The target is a thioesterase family protein from Nocardiaceae. Its binding site brings together a stretch near the N-terminus, neighboring strands and a turn, and a helix near the C-terminus.

Target sequence: MAAPDEPEPRAEAFPALWPVPTRWADDDHYGHVDAVSYYSYFDTAINGWLMASTGLDVRRLPAIGIVTEASCRFVRELSFPDQLHVGLSVERIEVSDIVYALAVFREDAEGFLELSATGRFVHVYVDPDTRQPAPIPPEIRSAAMLLMFEVD

Starting design, a 91-residue minibinder: GGGKFFLSDHLTEEEKQEVADFLQQAADILANSDDIDVLQDTIEDLENLIEEFEKAAKKVNLKSKEIRLFVTARELLFQIKIKKAELEAAQ

In silico complex, binder last:
Amino acid sequence: MAAPDEPEPRAEAFPALWPVPTRWADDDHYGHVDAVSYYSYFDTAINGWLMASTGLDVRRLPAIGIVTEASCRFVRELSFPDQLHVGLSVERIEVSDIVYALAVFREDAEGFLELSATGRFVHVYVDPDTRQPAPIPPEIRSAAMLLMFEVD
Amino acid sequence: GGGKFFLSDHLTEEEKQEVADFLQQAADILANSDDIDVLQDTIEDLENLIEEFEKAAKKVNLKSKEIRLFVTARELLFQIKIKKAELEAAQ
Repeated sequence: MAAPDEPEPRAEAFPALWPVPTRWADDDHYGHVDAVSYYSYFDTAINGWLMASTGLDVRRLPAIGIVTEASCRFVRELSFPDQLHVGLSVERIEVSDIVYALAVFREDAEGFLELSATGRFVHVYVDPDTRQPAPIPPEIRSAAMLLMFEVD
Repeated sequence: GGGKFFLSDHLTEEEKQEVADFLQQAADILANSDDIDVLQDTIEDLENLIEEFEKAAKKVNLKSKEIRLFVTARELLFQIKIKKAELEAAQ
């Protein structure tokens, strides 16, 4: 089989997109964005979108989301100064957990978006003092629910 | 005549501005209006706009600016539908 069984995710299939610039320091010795930087793009997009959507500082809520699982599947390399868009969707919401399904798209010179990577982040909400799981704050839950729809 | 929008497959600069202005208007309605009829009219216009984007996406690969308008329209549609449903439940 030469082609994948499933088509690549398209940017318009994501409920939200968050622009993220690459940084000079993101490139490794080979002139390509280092794998660790992709995780920073996902983290930035999730928290940035949540703060924009709710109007709240996610760090000052009575429960805060910590990353308990993170993964990235690399498809095409990036280099500084590529312009990126992170696609955000939510795969699952539980009492204390949110599972994000993510993608990084590179904007080319003509303005088209090309898939660079897919990712998955698990946030577990915890009481910041006790570090025990706590219910997702209502404002965060409502915002995350907006990310659960799919484009027909 | 059907809906408010009939768009080129790749939006012209004029069409991009027209859509952006409408989306700003829809965002203002979401924030400031509790009028169920106004919300419903806005929903219908957003549905028409989204349909035009969906037709275009079947024919061409959309560019980043077009996709951002499309994604914004869908987000506003969901939010306005939620607000309308909450108002209807409150009687």

All structures and effects on binding are computed estimates, untested by experiment. Each design is made from, and compared with, the best one so far, called the parent. Replacements are always in the binder.

Design 1 makes R68->Y in helix 3, where the arginine only grazes target H85. Binding to the target under R68->Y is predicted to be severely impaired. The variant cannot be placed reliably on the target, and the loss of so marginal a contact does not explain the result. The starting design remains the parent.

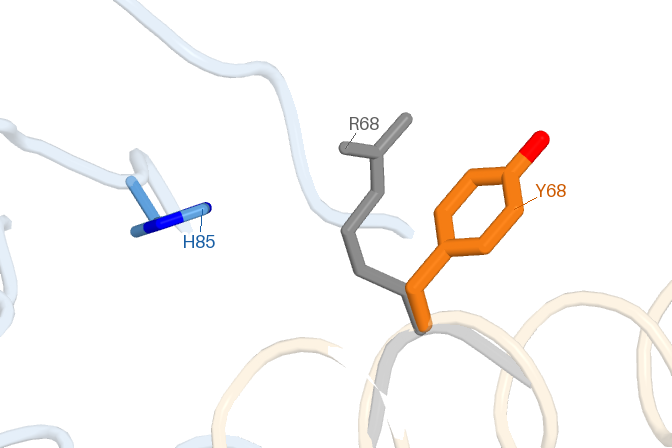
R68->Y overlaid on the parent's pose near target H85, with the old side chain in gray, the new one in orange and target residues in blue. Throughout, dashed lines are the polar contacts of just the one model drawn; only those that persist from model to model count as bonds in the text.

Design 2 makes S64->R in helix 3. The serine hydrogen bonds to target E107, rests against target E107 and L113, and shares a backbone hydrogen bond with target G111. With S64->R, the binder likely ranks far below the parent. No dependable bound structure emerges, perhaps because arginine is too large for the space the serine occupies.

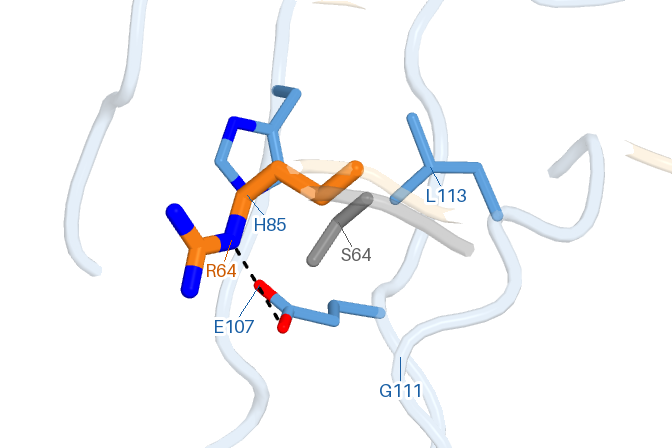
S64->R with target H85, E107, G111 and L113.

Design 3 makes N61->Q in the loop before helix 3, where the asparagine hydrogen bonds to target R10 and lies against target F112. Predicted affinity for N61->Q is improved. The glutamine stays on target F112 and trades the R10 bond for one to the backbone of target L113. Its extra reach may anchor the loop better, even though binder K63, I67 and Q79 each lose some packing. This design becomes the parent.

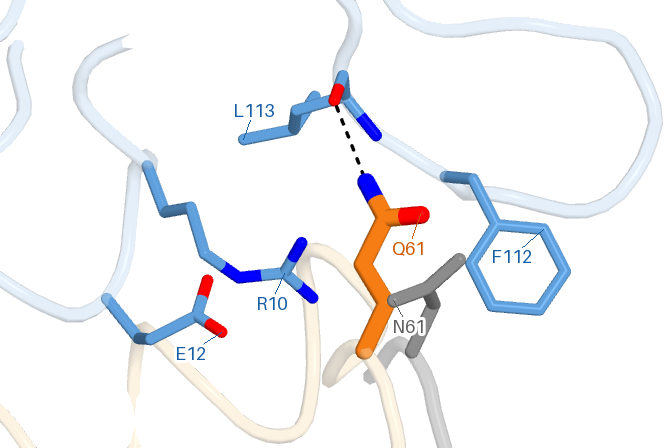
N61->Q with target R10, E12, F112 and L113.

Design 4 combines S64->H and I67->R. Binder S64 engages target E107, G111 and L113, while I67, a helical turn along, touches target A11, E12 and L17. Carrying both replacements, the binder is expected to attach much less firmly. Its position on the target is uncertain. Crowding at 64 or a charge in the largely nonpolar surroundings of 67 could be responsible, but the effects cannot be separated.

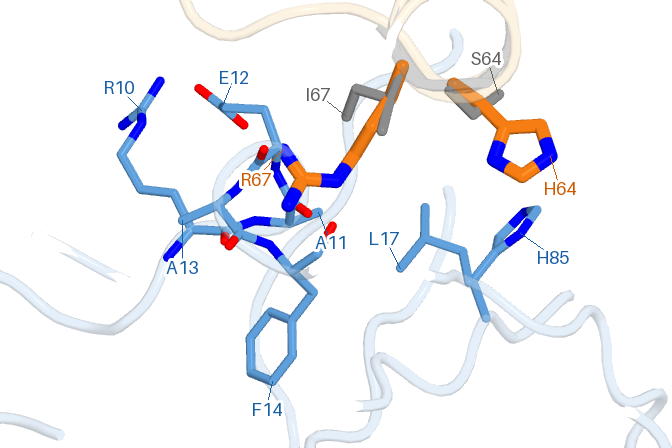
S64->H and I67->R overlaid on the parent's pose, with target residues including A11, E12, L17 and H85.

Design 5 makes R68->Y in the Q61 parent, where the arginine has no consistent target contact. R68->Y yields a binder predicted to grip the target far less firmly than the parent. There is again no trustworthy bound structure, so the contacts offer no explanation.

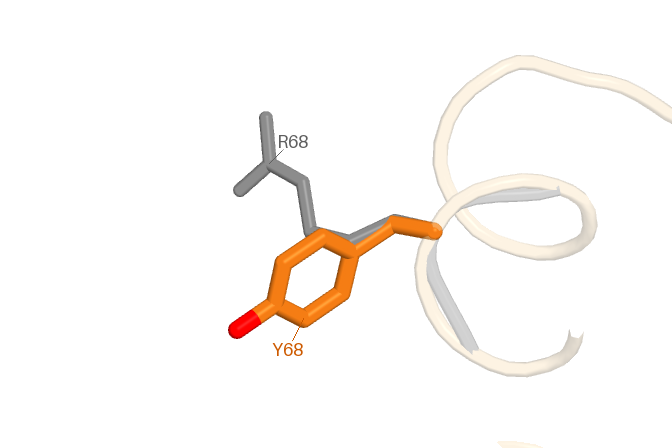
R68->Y overlaid on the parent's pose, with no target residue near enough to be drawn.

Design 6 combines Q61->E and R74->K. Binder Q61 contacts target F112 and the L113 backbone, while R74, in helix 3, hydrogen bonds to the backbone of target E12 and F14. If these replacements go ahead, the parent is expected to be the better binder. E61 keeps target F112 but loses the backbone bond, and K74 bonds only to target E12 while touching target V151. Binder H10 leaves target F112, and binder I67 and V71 gain some packing. The lost hydrogen bonds plausibly explain the decline, though neither replacement is isolated here.

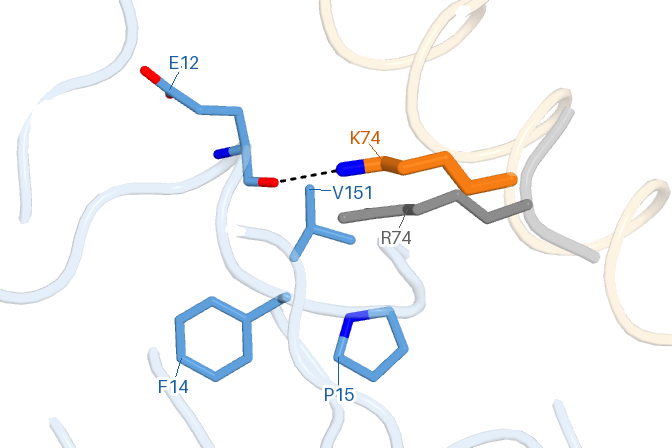
R74->K with target E12, F14, P15 and V151.

Design 7 makes E75->M in helix 3, where the glutamate just brushes target L146. Modeled binding under E75->M is greatly improved. The methionine settles against target P15 and L146, bridging the N-terminal and C-terminal parts of the site. A flexible nonpolar side chain probably suits this hydrophobic patch much better than a carboxylate. Among nearby shifts, binder I67 regains target L113 in place of L17, and binder Q79 returns to target L146. This design becomes the parent.

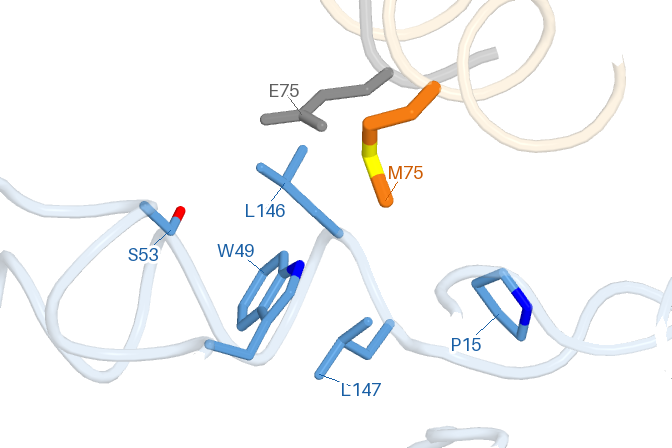
E75->M with target P15, W49, S53, L146 and L147.

Design 8 combines R68->Y and F78->K, both in helix 3. In this parent R68 touches target P19, and F78 rests on target L146. With both replacements, the binder likely ranks above the parent. Y68 lies against target L17, P19 and H85 and hydrogen bonds to the histidine. K78 keeps the packing on target L146 and bonds to the backbone of target L146 and M148, where carbonyls at the end of a helix may welcome a positive charge. Neither replacement can take sole credit. Since the tyrosine fares badly in designs 1 and 5, it may need M75 or K78 to steady the interface. Both replacements pass into the new parent.

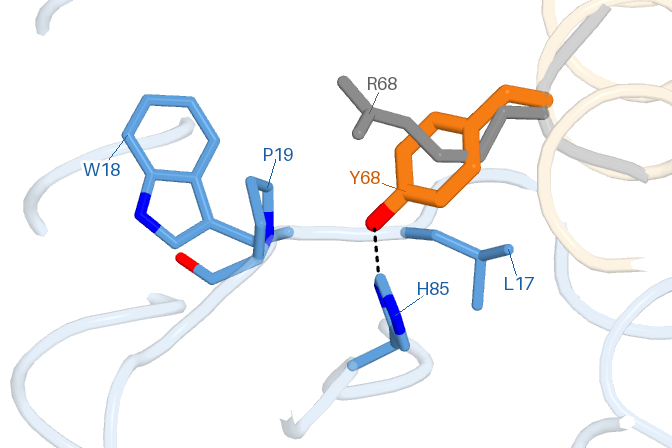
R68->Y with target L17, W18, P19 and H85.

Design 9 makes I67->V, shortening a side chain that touches target A11, E12, L17 and L113. Predicted affinity for I67->V is essentially unaltered. Valine reaches the same residues, suggesting that a smaller branched hydrophobic group is enough. Binder A57 also gains a backbone hydrogen bond to target R10, and binder L62 meets target E12. The parent is retained.

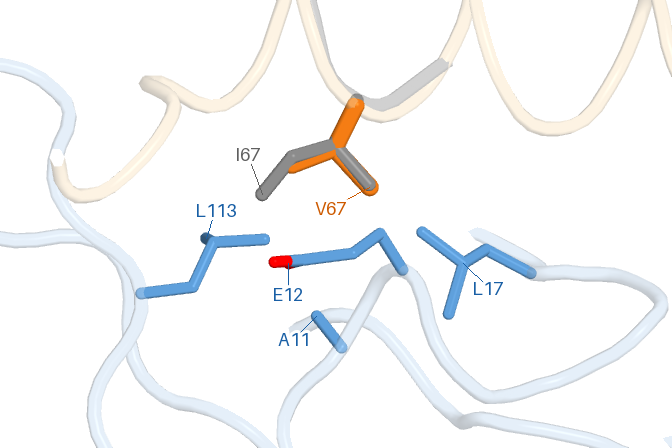
I67->V with target A11, E12, L17 and L113.

Design 10 makes Q79->T in helix 3, where the glutamine leans on target L146. Carrying Q79->T, the binder is expected to attach about as firmly as the parent. The threonine hardly reaches target L146, so this contact probably contributes little. The parent keeps Q79.

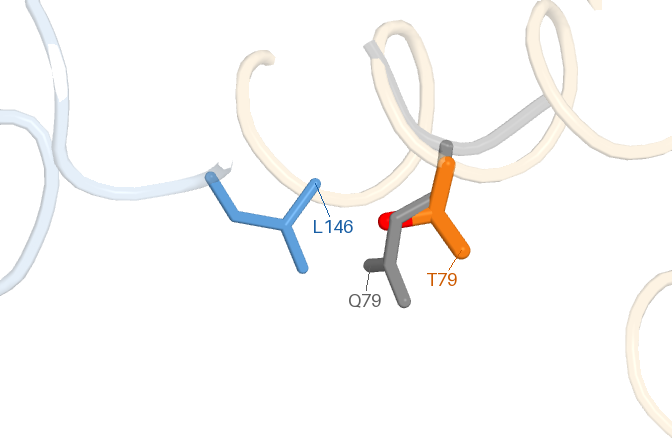
Q79->T with target L146.

Design 11 makes K63->S in the loop before helix 3. The lysine hydrogen bonds to the backbone of target E110 and lies along target G111 and F112. K63->S yields a binder predicted to grip the target less firmly than the parent. The serine retains only target F112, and binder I67 loses target L17. Serine is probably too short to span the target's turn as lysine does.

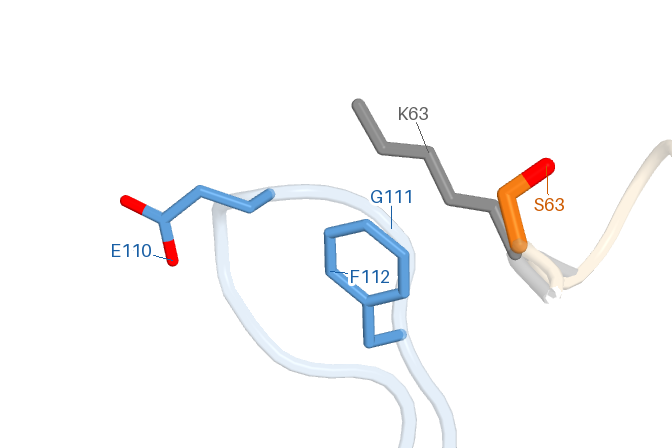
K63->S with target E110, G111 and F112.

Design 12 makes K78->D, where the lysine touches target L146 and bonds to the backbone of target L146 and M148. If K78->D goes ahead, the parent is expected to be by far the better binder. The variant has no reliable placement on the target. Aspartate cannot donate the lysine's hydrogen bonds and may be repelled by the carbonyls. It also lacks the nonpolar surface that both lysine and phenylalanine offer target L146.

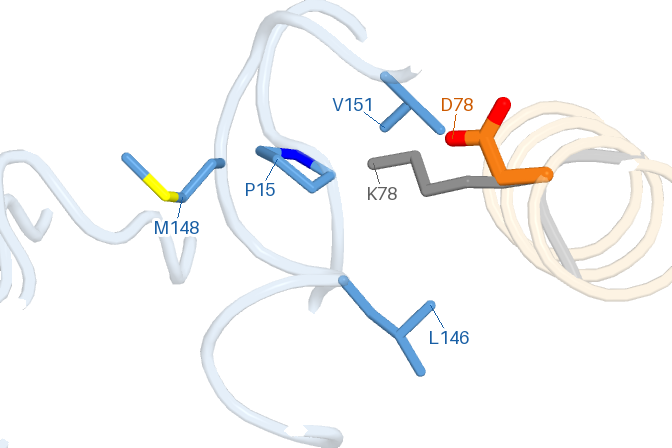
K78->D overlaid on the parent's pose, with target P15, L146, M148 and V151.

Design 13 combines Y68->E and V71->L in helix 3. Binder Y68 contacts target L17, P19 and H85, and V71 sits on target A16. Computed binding under these replacements is roughly preserved. E68 makes no lasting target contact, while L71 spreads over target E12, A16 and L17, and binder I67 loses target L17. Either the leucine makes up for the missing ring or the tyrosine matters less than its contacts suggest. Neither replacement is carried forward.

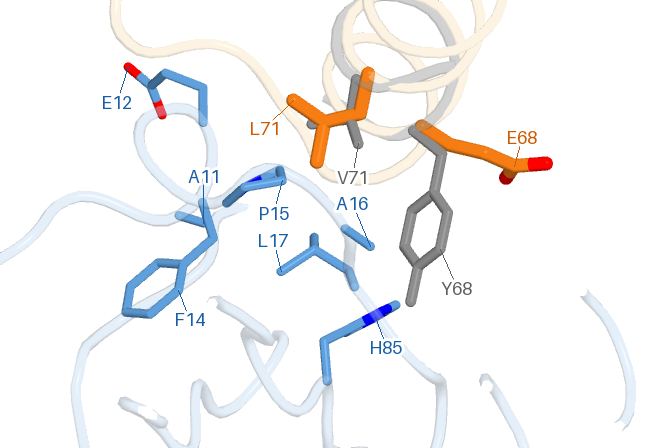
Y68->E and V71->L with target residues including E12, A16, L17 and H85.

Design 14 makes R74->K alone, where the arginine bonds to the backbone of target E12 and F14. With R74->K, the binder likely ranks alongside the parent, which is retained. The lysine keeps the bond to target E12, and binder I67 loses target L17. The bond to target F14 thus appears dispensable. This points to Q61->E as the likelier liability in design 6, although the parents differ.

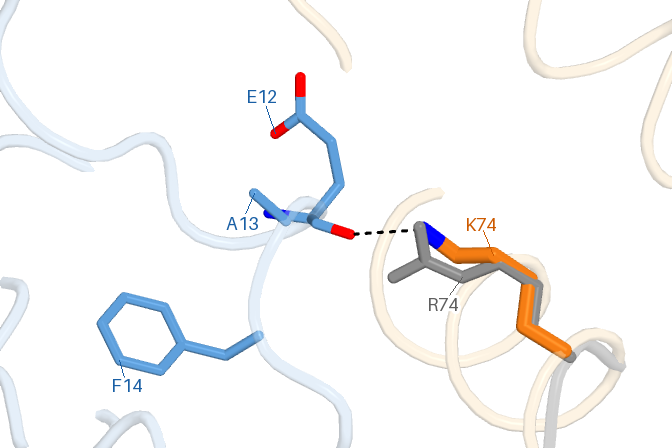
R74->K with target E12, A13 and F14.

Design 15 combines Q61->I and I67->H. Binder Q61 touches target F112 and bonds to the backbone of target L113, while I67 sits among target A11, E12, L17 and L113. Predicted affinity for this pair is severely compromised. I61 keeps target F112 without the hydrogen bond, and H67 loses target L17, which binder V71 now touches. The missing bond, a polar ring in a mostly nonpolar spot, or both may be responsible.

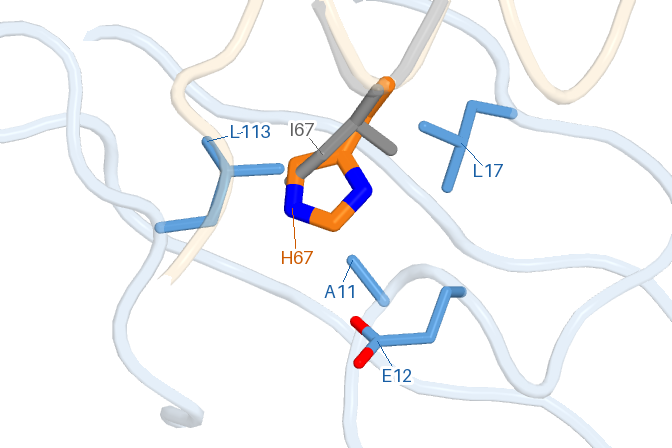
I67->H with target A11, E12, L17 and L113.

The best of the series is design 8, which carries N61->Q, R68->Y, E75->M and F78->K. It is predicted to bind far better than the starting design, and its interface is modeled with confidence.

Final sequence: GGGKFFLSDHLTEEEKQEVADFLQQAADILANSDDIDVLQDTIEDLENLIEEFEKAAKKVQLKSKEIYLFVTARMLLKQIKIKKAELEAAQ

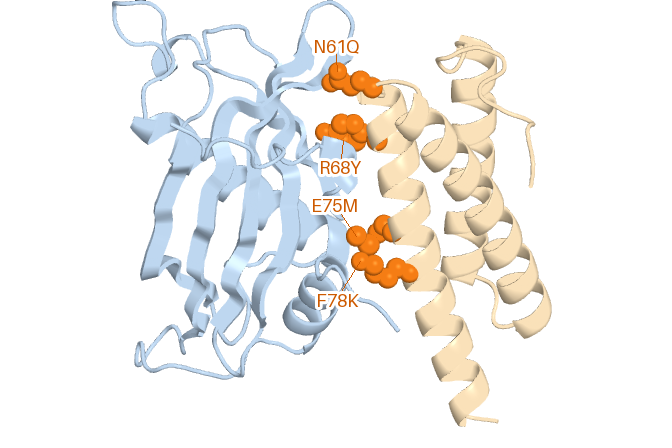
The final complex, with the target in pale blue, the binder in pale orange and the side chains that differ from the start as orange spheres.

The predictions favor a binder that lays helix 3 across the site and holds target residues 107 to 113 with the start of that helix and the preceding loop. At this end of the binder they favor glutamine at 61 and lysine at 63, both able to bond to the target's backbone, with a small serine at 64 and isoleucine or valine at 67. Further along, arginine or lysine at 74 reaches the backbone of target E12, and methionine at 75, the clearest single gain, covers target P15 and L146. Lysine at 78 is favored in combination with tyrosine at 68, although glutamate at 68 with leucine at 71 does about as well. Position 79 accepts glutamine or threonine.

The predictions argue against bulky side chains at 64, shortening 63 to serine, acidic residues at 75 or 78, and tyrosine at 68 while the binder still has E75 and F78. Less certainly, because the evidence comes from paired replacements, they also disfavor giving up the amide at 61 or placing a charged or polar residue at 67.